The target is a DUF3795 domain-containing protein from Candidatus Cloacimonas sp., or possibly one domain of that protein. Its site is built from helices and loops, with aromatic and aliphatic side chains alongside a few charged and polar ones. The binder is a nanobody (VHH), numbered sequentially rather than by an antibody scheme. All structures and effects described here are computed, not measured.

Target sequence: MKKLISACGIDCSKCEAYIATINDDNDLRQKVAVEWSKRYQHQMSHAEINCNACQSEGIKFSWCAKCPIRACATAKGYRTCAECSDLPCDTNKFLYEVAPEALANLKELM

Starting nanobody: QVQLVESGGGLVQAEGSLRLSCLVSGDIPPPYVLGWYRQAPGKQREFVARIFFLFPIKYADSVRGRFTISKDNSKKTLYLQMGSLQPEDTAVYYCRLLSINSYWGQGTQVTVSS

Each mutant is made from, and compared with, the working design, meaning the best nanobody so far. Mutations always refer to the binder.

Arg50Lys, in CDR2, lowers predicted affinity. The arginine rests against target Val98 and hydrogen-bonds to its backbone, whereas the lysine mutant cannot be placed reliably on the target. Lysine keeps the charge, so the reach and bonding geometry of arginine probably matter here. The starting nanobody remains the working design.

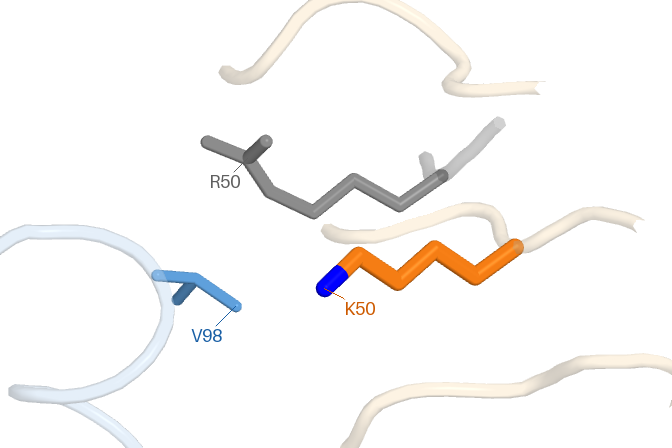
Arg50Lys is shown beside target Val98, with the old side chain in gray, the new one in orange and the target in blue. Each close-up shows one of several predicted models, with close polar atoms joined by dashes; the text follows the consensus of the predictions, so the two can differ.

With Pro31Met, in CDR1, predicted affinity rises. The proline touches target Cys67, and methionine keeps that contact while reaching target Pro68 as well. Binder Pro30 loses target Trp63 and binder Asp72 loses target Gln41, but the longer, flexible nonpolar side chain seems to more than compensate. This mutant becomes the working design.

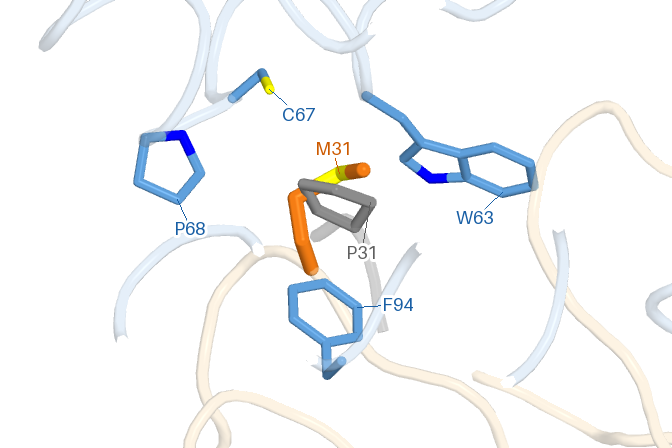
Pro31Met is shown with target Trp63, Cys67, Pro68 and Phe94.

Predicted affinity falls with Leu98Ile/Ile100Met, in CDR3. Binder Leu98 lies against target Phe94 and Glu97, and binder Ile100 against target Thr91. The mutant has no dependable docked structure. Both replacements are still hydrophobic, which suggests a problem of shape, though neither can be blamed individually.

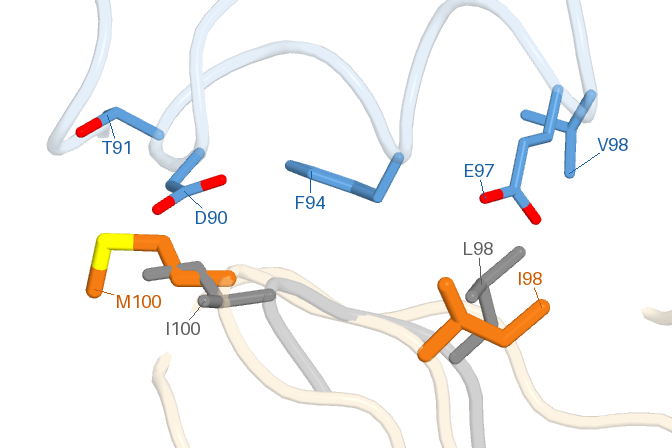
Leu98Ile/Ile100Met is shown with target Asp90, Thr91, Phe94, Glu97 and Val98.

Ile100Pro, in CDR3, lowers predicted affinity. Isoleucine contacts target Thr91, while the position of the proline mutant is uncertain. Proline restricts the backbone, which may not suit the loop as it sits in this working design.

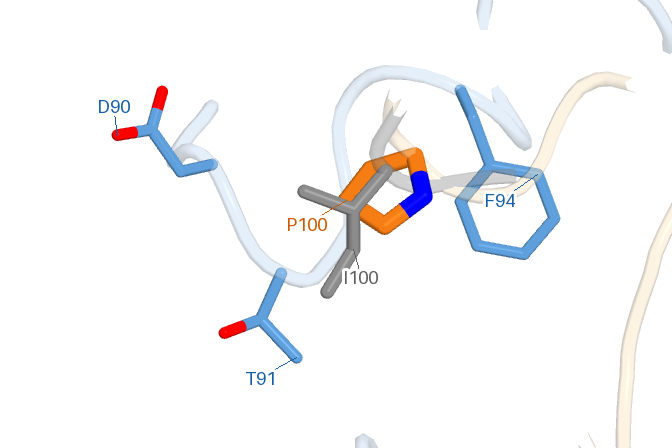
Ile100Pro is shown with target Asp90, Thr91 and Phe94.

For Arg96Pro, also in CDR3, predicted affinity falls. The arginine forms a salt bridge with target Glu97, and no convincing complex emerges once it is replaced. Proline removes both the positive charge and a backbone hydrogen-bond donor, and either loss could be responsible.

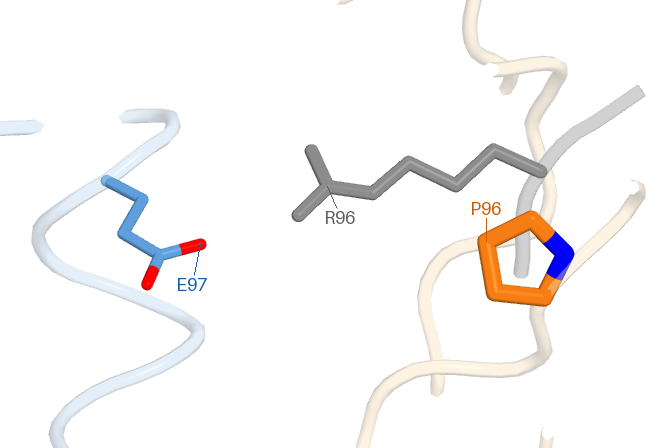
Arg96Pro is shown with target Glu97.

Leu54Asp, in CDR2, brings a fall in predicted affinity. The leucine only grazes target Trp36 and Tyr40, and the aspartate mutant has no well-defined placement. Little direct packing is at stake, so a likelier cost is stripping water from a charged group in nonpolar surroundings.

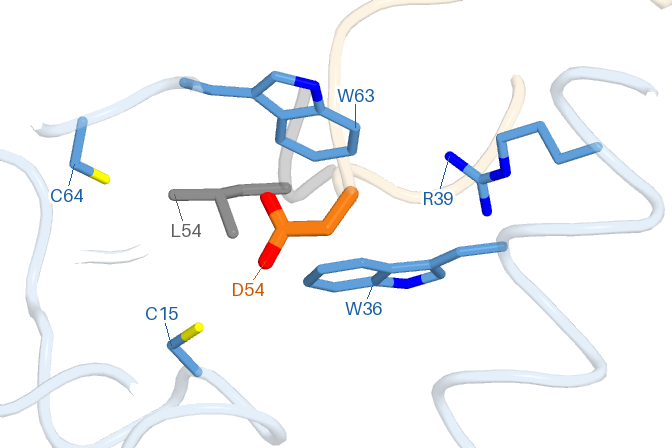
Leu54Asp is shown with target Cys15, Trp36, Arg39, Trp63 and Cys64.

The CDR2 pair Phe53His/Phe55Leu raises predicted affinity. Binder Phe53 touches target Phe61 and Trp63, of which histidine keeps only Trp63, while leucine at position 55 preserves the contacts with target Ile10 and Ala99. Elsewhere, binder Met31, Ile51 and Leu54 gain target Ile69, Arg39 and Ile10, respectively. Target Val98 loses its hydrogen bond from binder Arg50 and its contact with binder Phe52, and binder Ile100 leaves target Thr91. The smaller side chains may let the nanobody settle differently, but their contributions cannot be separated. Both mutations are carried forward.

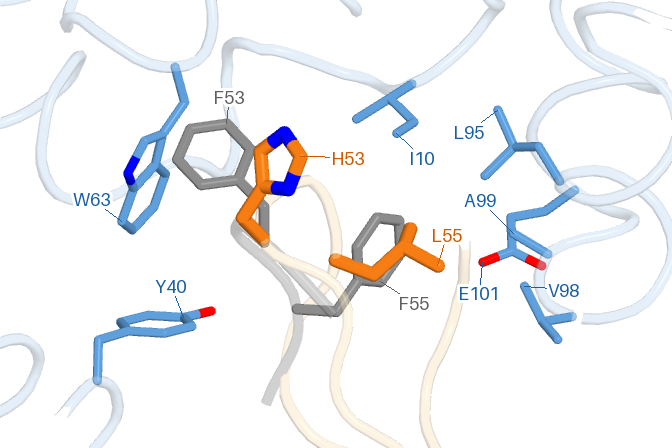
Phe53His/Phe55Leu is shown with target Ile10, Tyr40, Trp63, Leu95, Val98, Ala99 and Glu101.

When Ile100Pro is made in this new working design, predicted affinity falls. The isoleucine now lies against target Asp90, and proline touches target Lys93 instead. That exchange, or the stiffer CDR3 backbone, appears unfavorable in this setting.

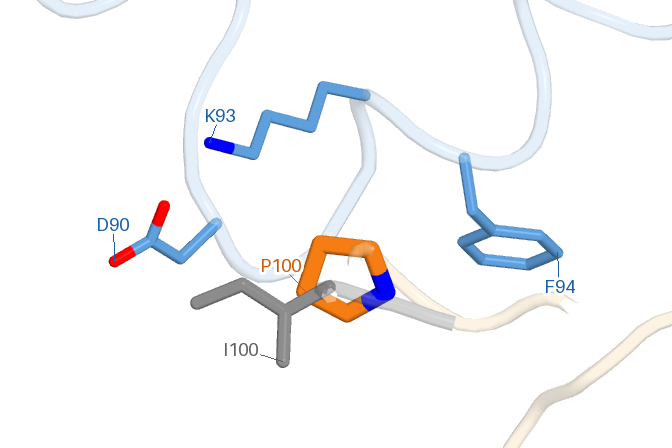
Ile100Pro is shown with target Asp90, Lys93 and Phe94.

With Leu54Val/Leu55Ser, in CDR2, predicted affinity falls sharply. Both leucines contact target Ile10, and binder Leu55 also meets target Ala99. The mutant cannot be docked with any certainty. A shorter valine and a small polar serine would plausibly leave this hydrophobic patch poorly covered, although the share of each is unknown.

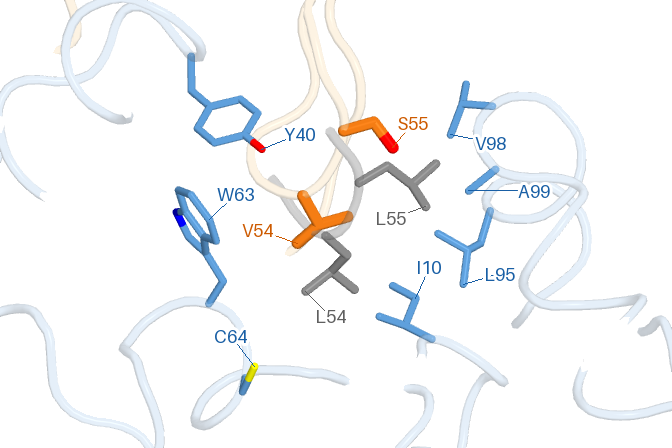
Leu54Val/Leu55Ser is shown with target Ile10, Tyr40, Trp63, Cys64, Leu95, Val98 and Ala99.

Met31Pro restores the original CDR1 residue, and predicted affinity falls steeply. By now the methionine touches target Cys67, Pro68, Ile69 and Phe94, and with proline the binding arrangement becomes uncertain. A compact ring presumably cannot span this surface, which agrees with the earlier gain from the opposite mutation.

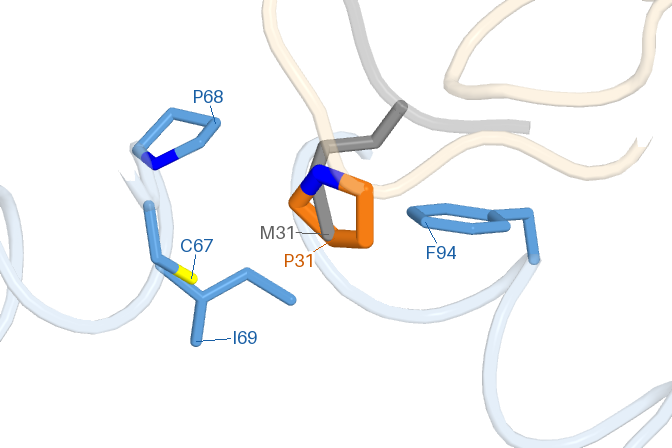
Met31Pro is shown with target Cys67, Pro68, Ile69 and Phe94.

Ile57Trp/Leu98Arg, spanning CDR2 and CDR3, produces a large fall in predicted affinity. Binder Ile57 sits against target Arg39 and binder Leu98 against target Glu97, but the mutant gives no trustworthy complex for comparison. Arginine might look like a natural partner for the glutamate, yet any such attraction fails to rescue the pair. Added bulk at either position, or the new charge, could be the cause.

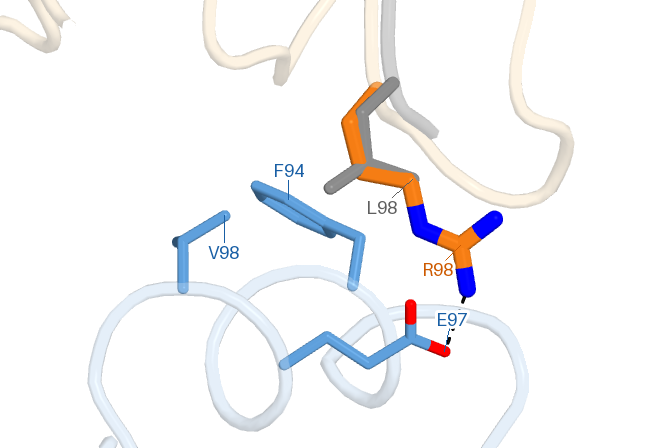
Leu98Arg is shown with target Phe94, Glu97 and Val98.

Predicted affinity falls with Ile51Val, in CDR2. Isoleucine touches target Arg39 and Tyr40, whereas valine, one carbon smaller, reaches only Tyr40. Binder Ser70 also loses target Arg39 and binder Ile100 loses target Asp90, although binder Leu55 gains target Val98. The extra carbon seems to help by packing against the long side chain of the target arginine.

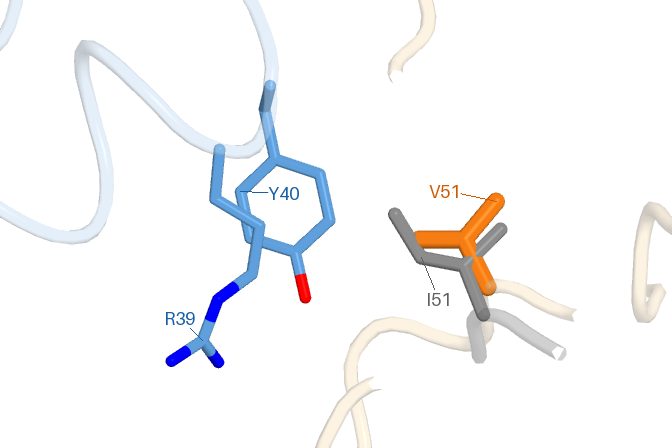
Ile51Val is shown with target Arg39 and Tyr40.

Leu54Pro, in CDR2, raises predicted affinity. Proline touches target Ile10 just as leucine does, and the gains appear next door: binder His53 adds contacts with target Trp36 and Phe61 and a hydrogen bond to target Tyr40. Binder Ser70 gives up a hydrogen bond to target Gln41. Proline is nonpolar, unlike the aspartate tried here, and its ring may hold the loop in a shape that presents the histidine well. The mutation joins the working design.

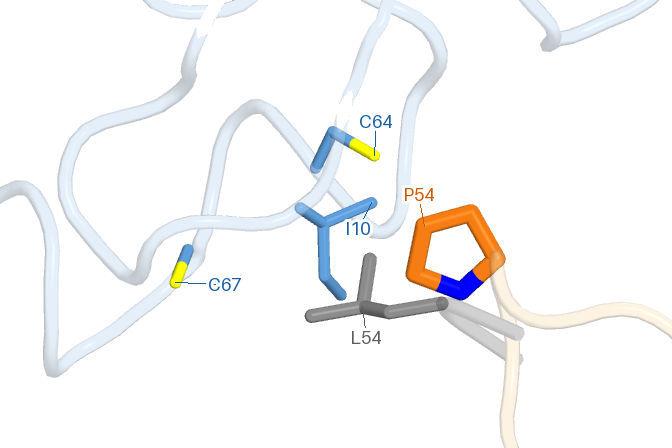
Leu54Pro is shown with target Ile10, Cys64 and Cys67.

Made in this background, Ile100Pro leaves predicted affinity essentially unchanged. Isoleucine contacts target Asp90, while proline only brushes target Asp90, Lys93 and Phe94. The contacts do not explain why the mutation is tolerated here and costly earlier. The working design keeps isoleucine.

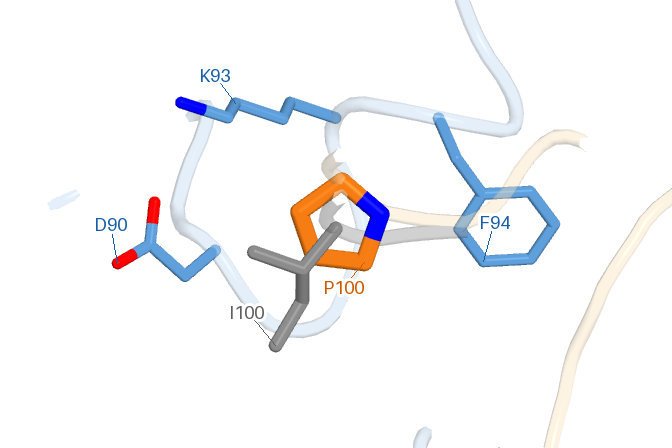
Ile100Pro is shown beside target Asp90, Lys93 and Phe94.

With Phe52Arg, in CDR2, predicted affinity falls. The phenyl ring lies against target Phe94 and Leu95, whereas arginine finds no consistent partner. Binder Leu55 picks up target Leu95, but binder Met31 loses target Cys67 and binder His53 loses its hydrogen bond to target Tyr40. A charged side chain is probably a poor match for this nonpolar helix surface.

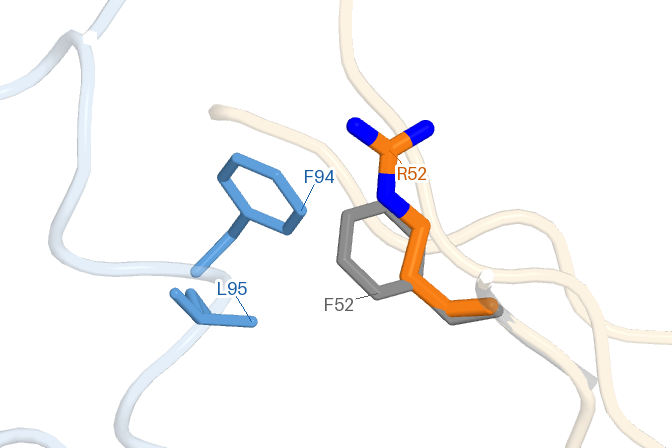
Phe52Arg is shown with target Phe94 and Leu95.

Pro30Trp/Leu98Trp, in CDR1 and CDR3, lowers predicted affinity. At position 30, a glancing contact with target Pro68 becomes packing against target Lys66 and Pro68. At position 98, tryptophan trades target Phe94 and Glu97 for target Val98. Binder Leu55 also gains target Val98, binder Ile100 shifts from target Asp90 to Thr91, and binder Met31 loses target Cys67. The large rings seem to make new contacts at the expense of more useful ones, though neither is tested alone.

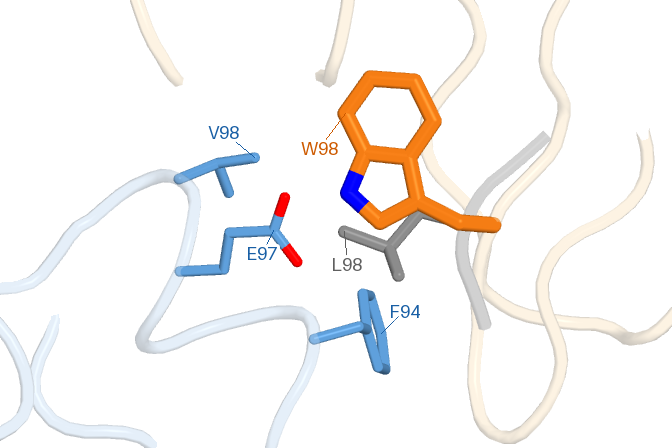
Leu98Trp is shown with target Phe94, Glu97 and Val98.

The best design overall carries Pro31Met/Phe53His/Leu54Pro/Phe55Leu. Its predicted affinity is far above that of the starting nanobody, and its interface is modelled with moderate confidence.

Final nanobody: QVQLVESGGGLVQAEGSLRLSCLVSGDIPPMYVLGWYRQAPGKQREFVARIFHPLPIKYADSVRGRFTISKDNSKKTLYLQMGSLQPEDTAVYYCRLLSINSYWGQGTQVTVSS

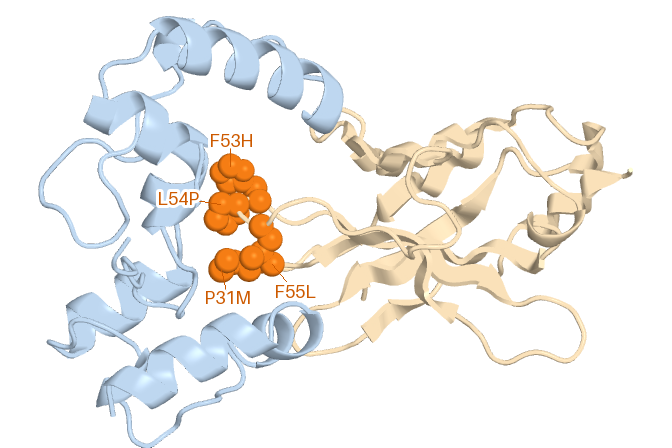
The final complex is shown with the target in pale blue, the binder in pale orange and the side chains that differ from the start as orange spheres.

Against this target, the predictions favor a closely fitted, mostly nonpolar surface centered on CDR2 and supported by CDR1. Binder position 31 does better with long, flexible methionine, which spans target Cys67, Pro68, Ile69 and Phe94. In CDR2, the favored set is isoleucine at 51 against target Arg39 and Tyr40, a hydrophobic ring at 52 against target Phe94 and Leu95, and proline at 54 beside target Ile10. Histidine at 53, among the target's aromatic residues, and leucine at 55, over target Ile10 and Ala99, are supported as a pair.

Around this core, the modelled interface keeps the salt bridge from binder Arg96 to target Glu97, binder Leu98 against target Phe94 and Glu97, and backbone hydrogen bonds from binder Lys71, an untested framework position, to target Arg39 and Gln41. The predictions argue against arginine at binder position 52, aspartate at 54, shorter side chains at 50 or 51, and valine and serine together at 54 and 55. They also disfavor every tested pair that replaces binder Leu98. Proline has to be judged by position: it improves predicted affinity at 54, is neutral at best at 100, and is better avoided at 31 and 96.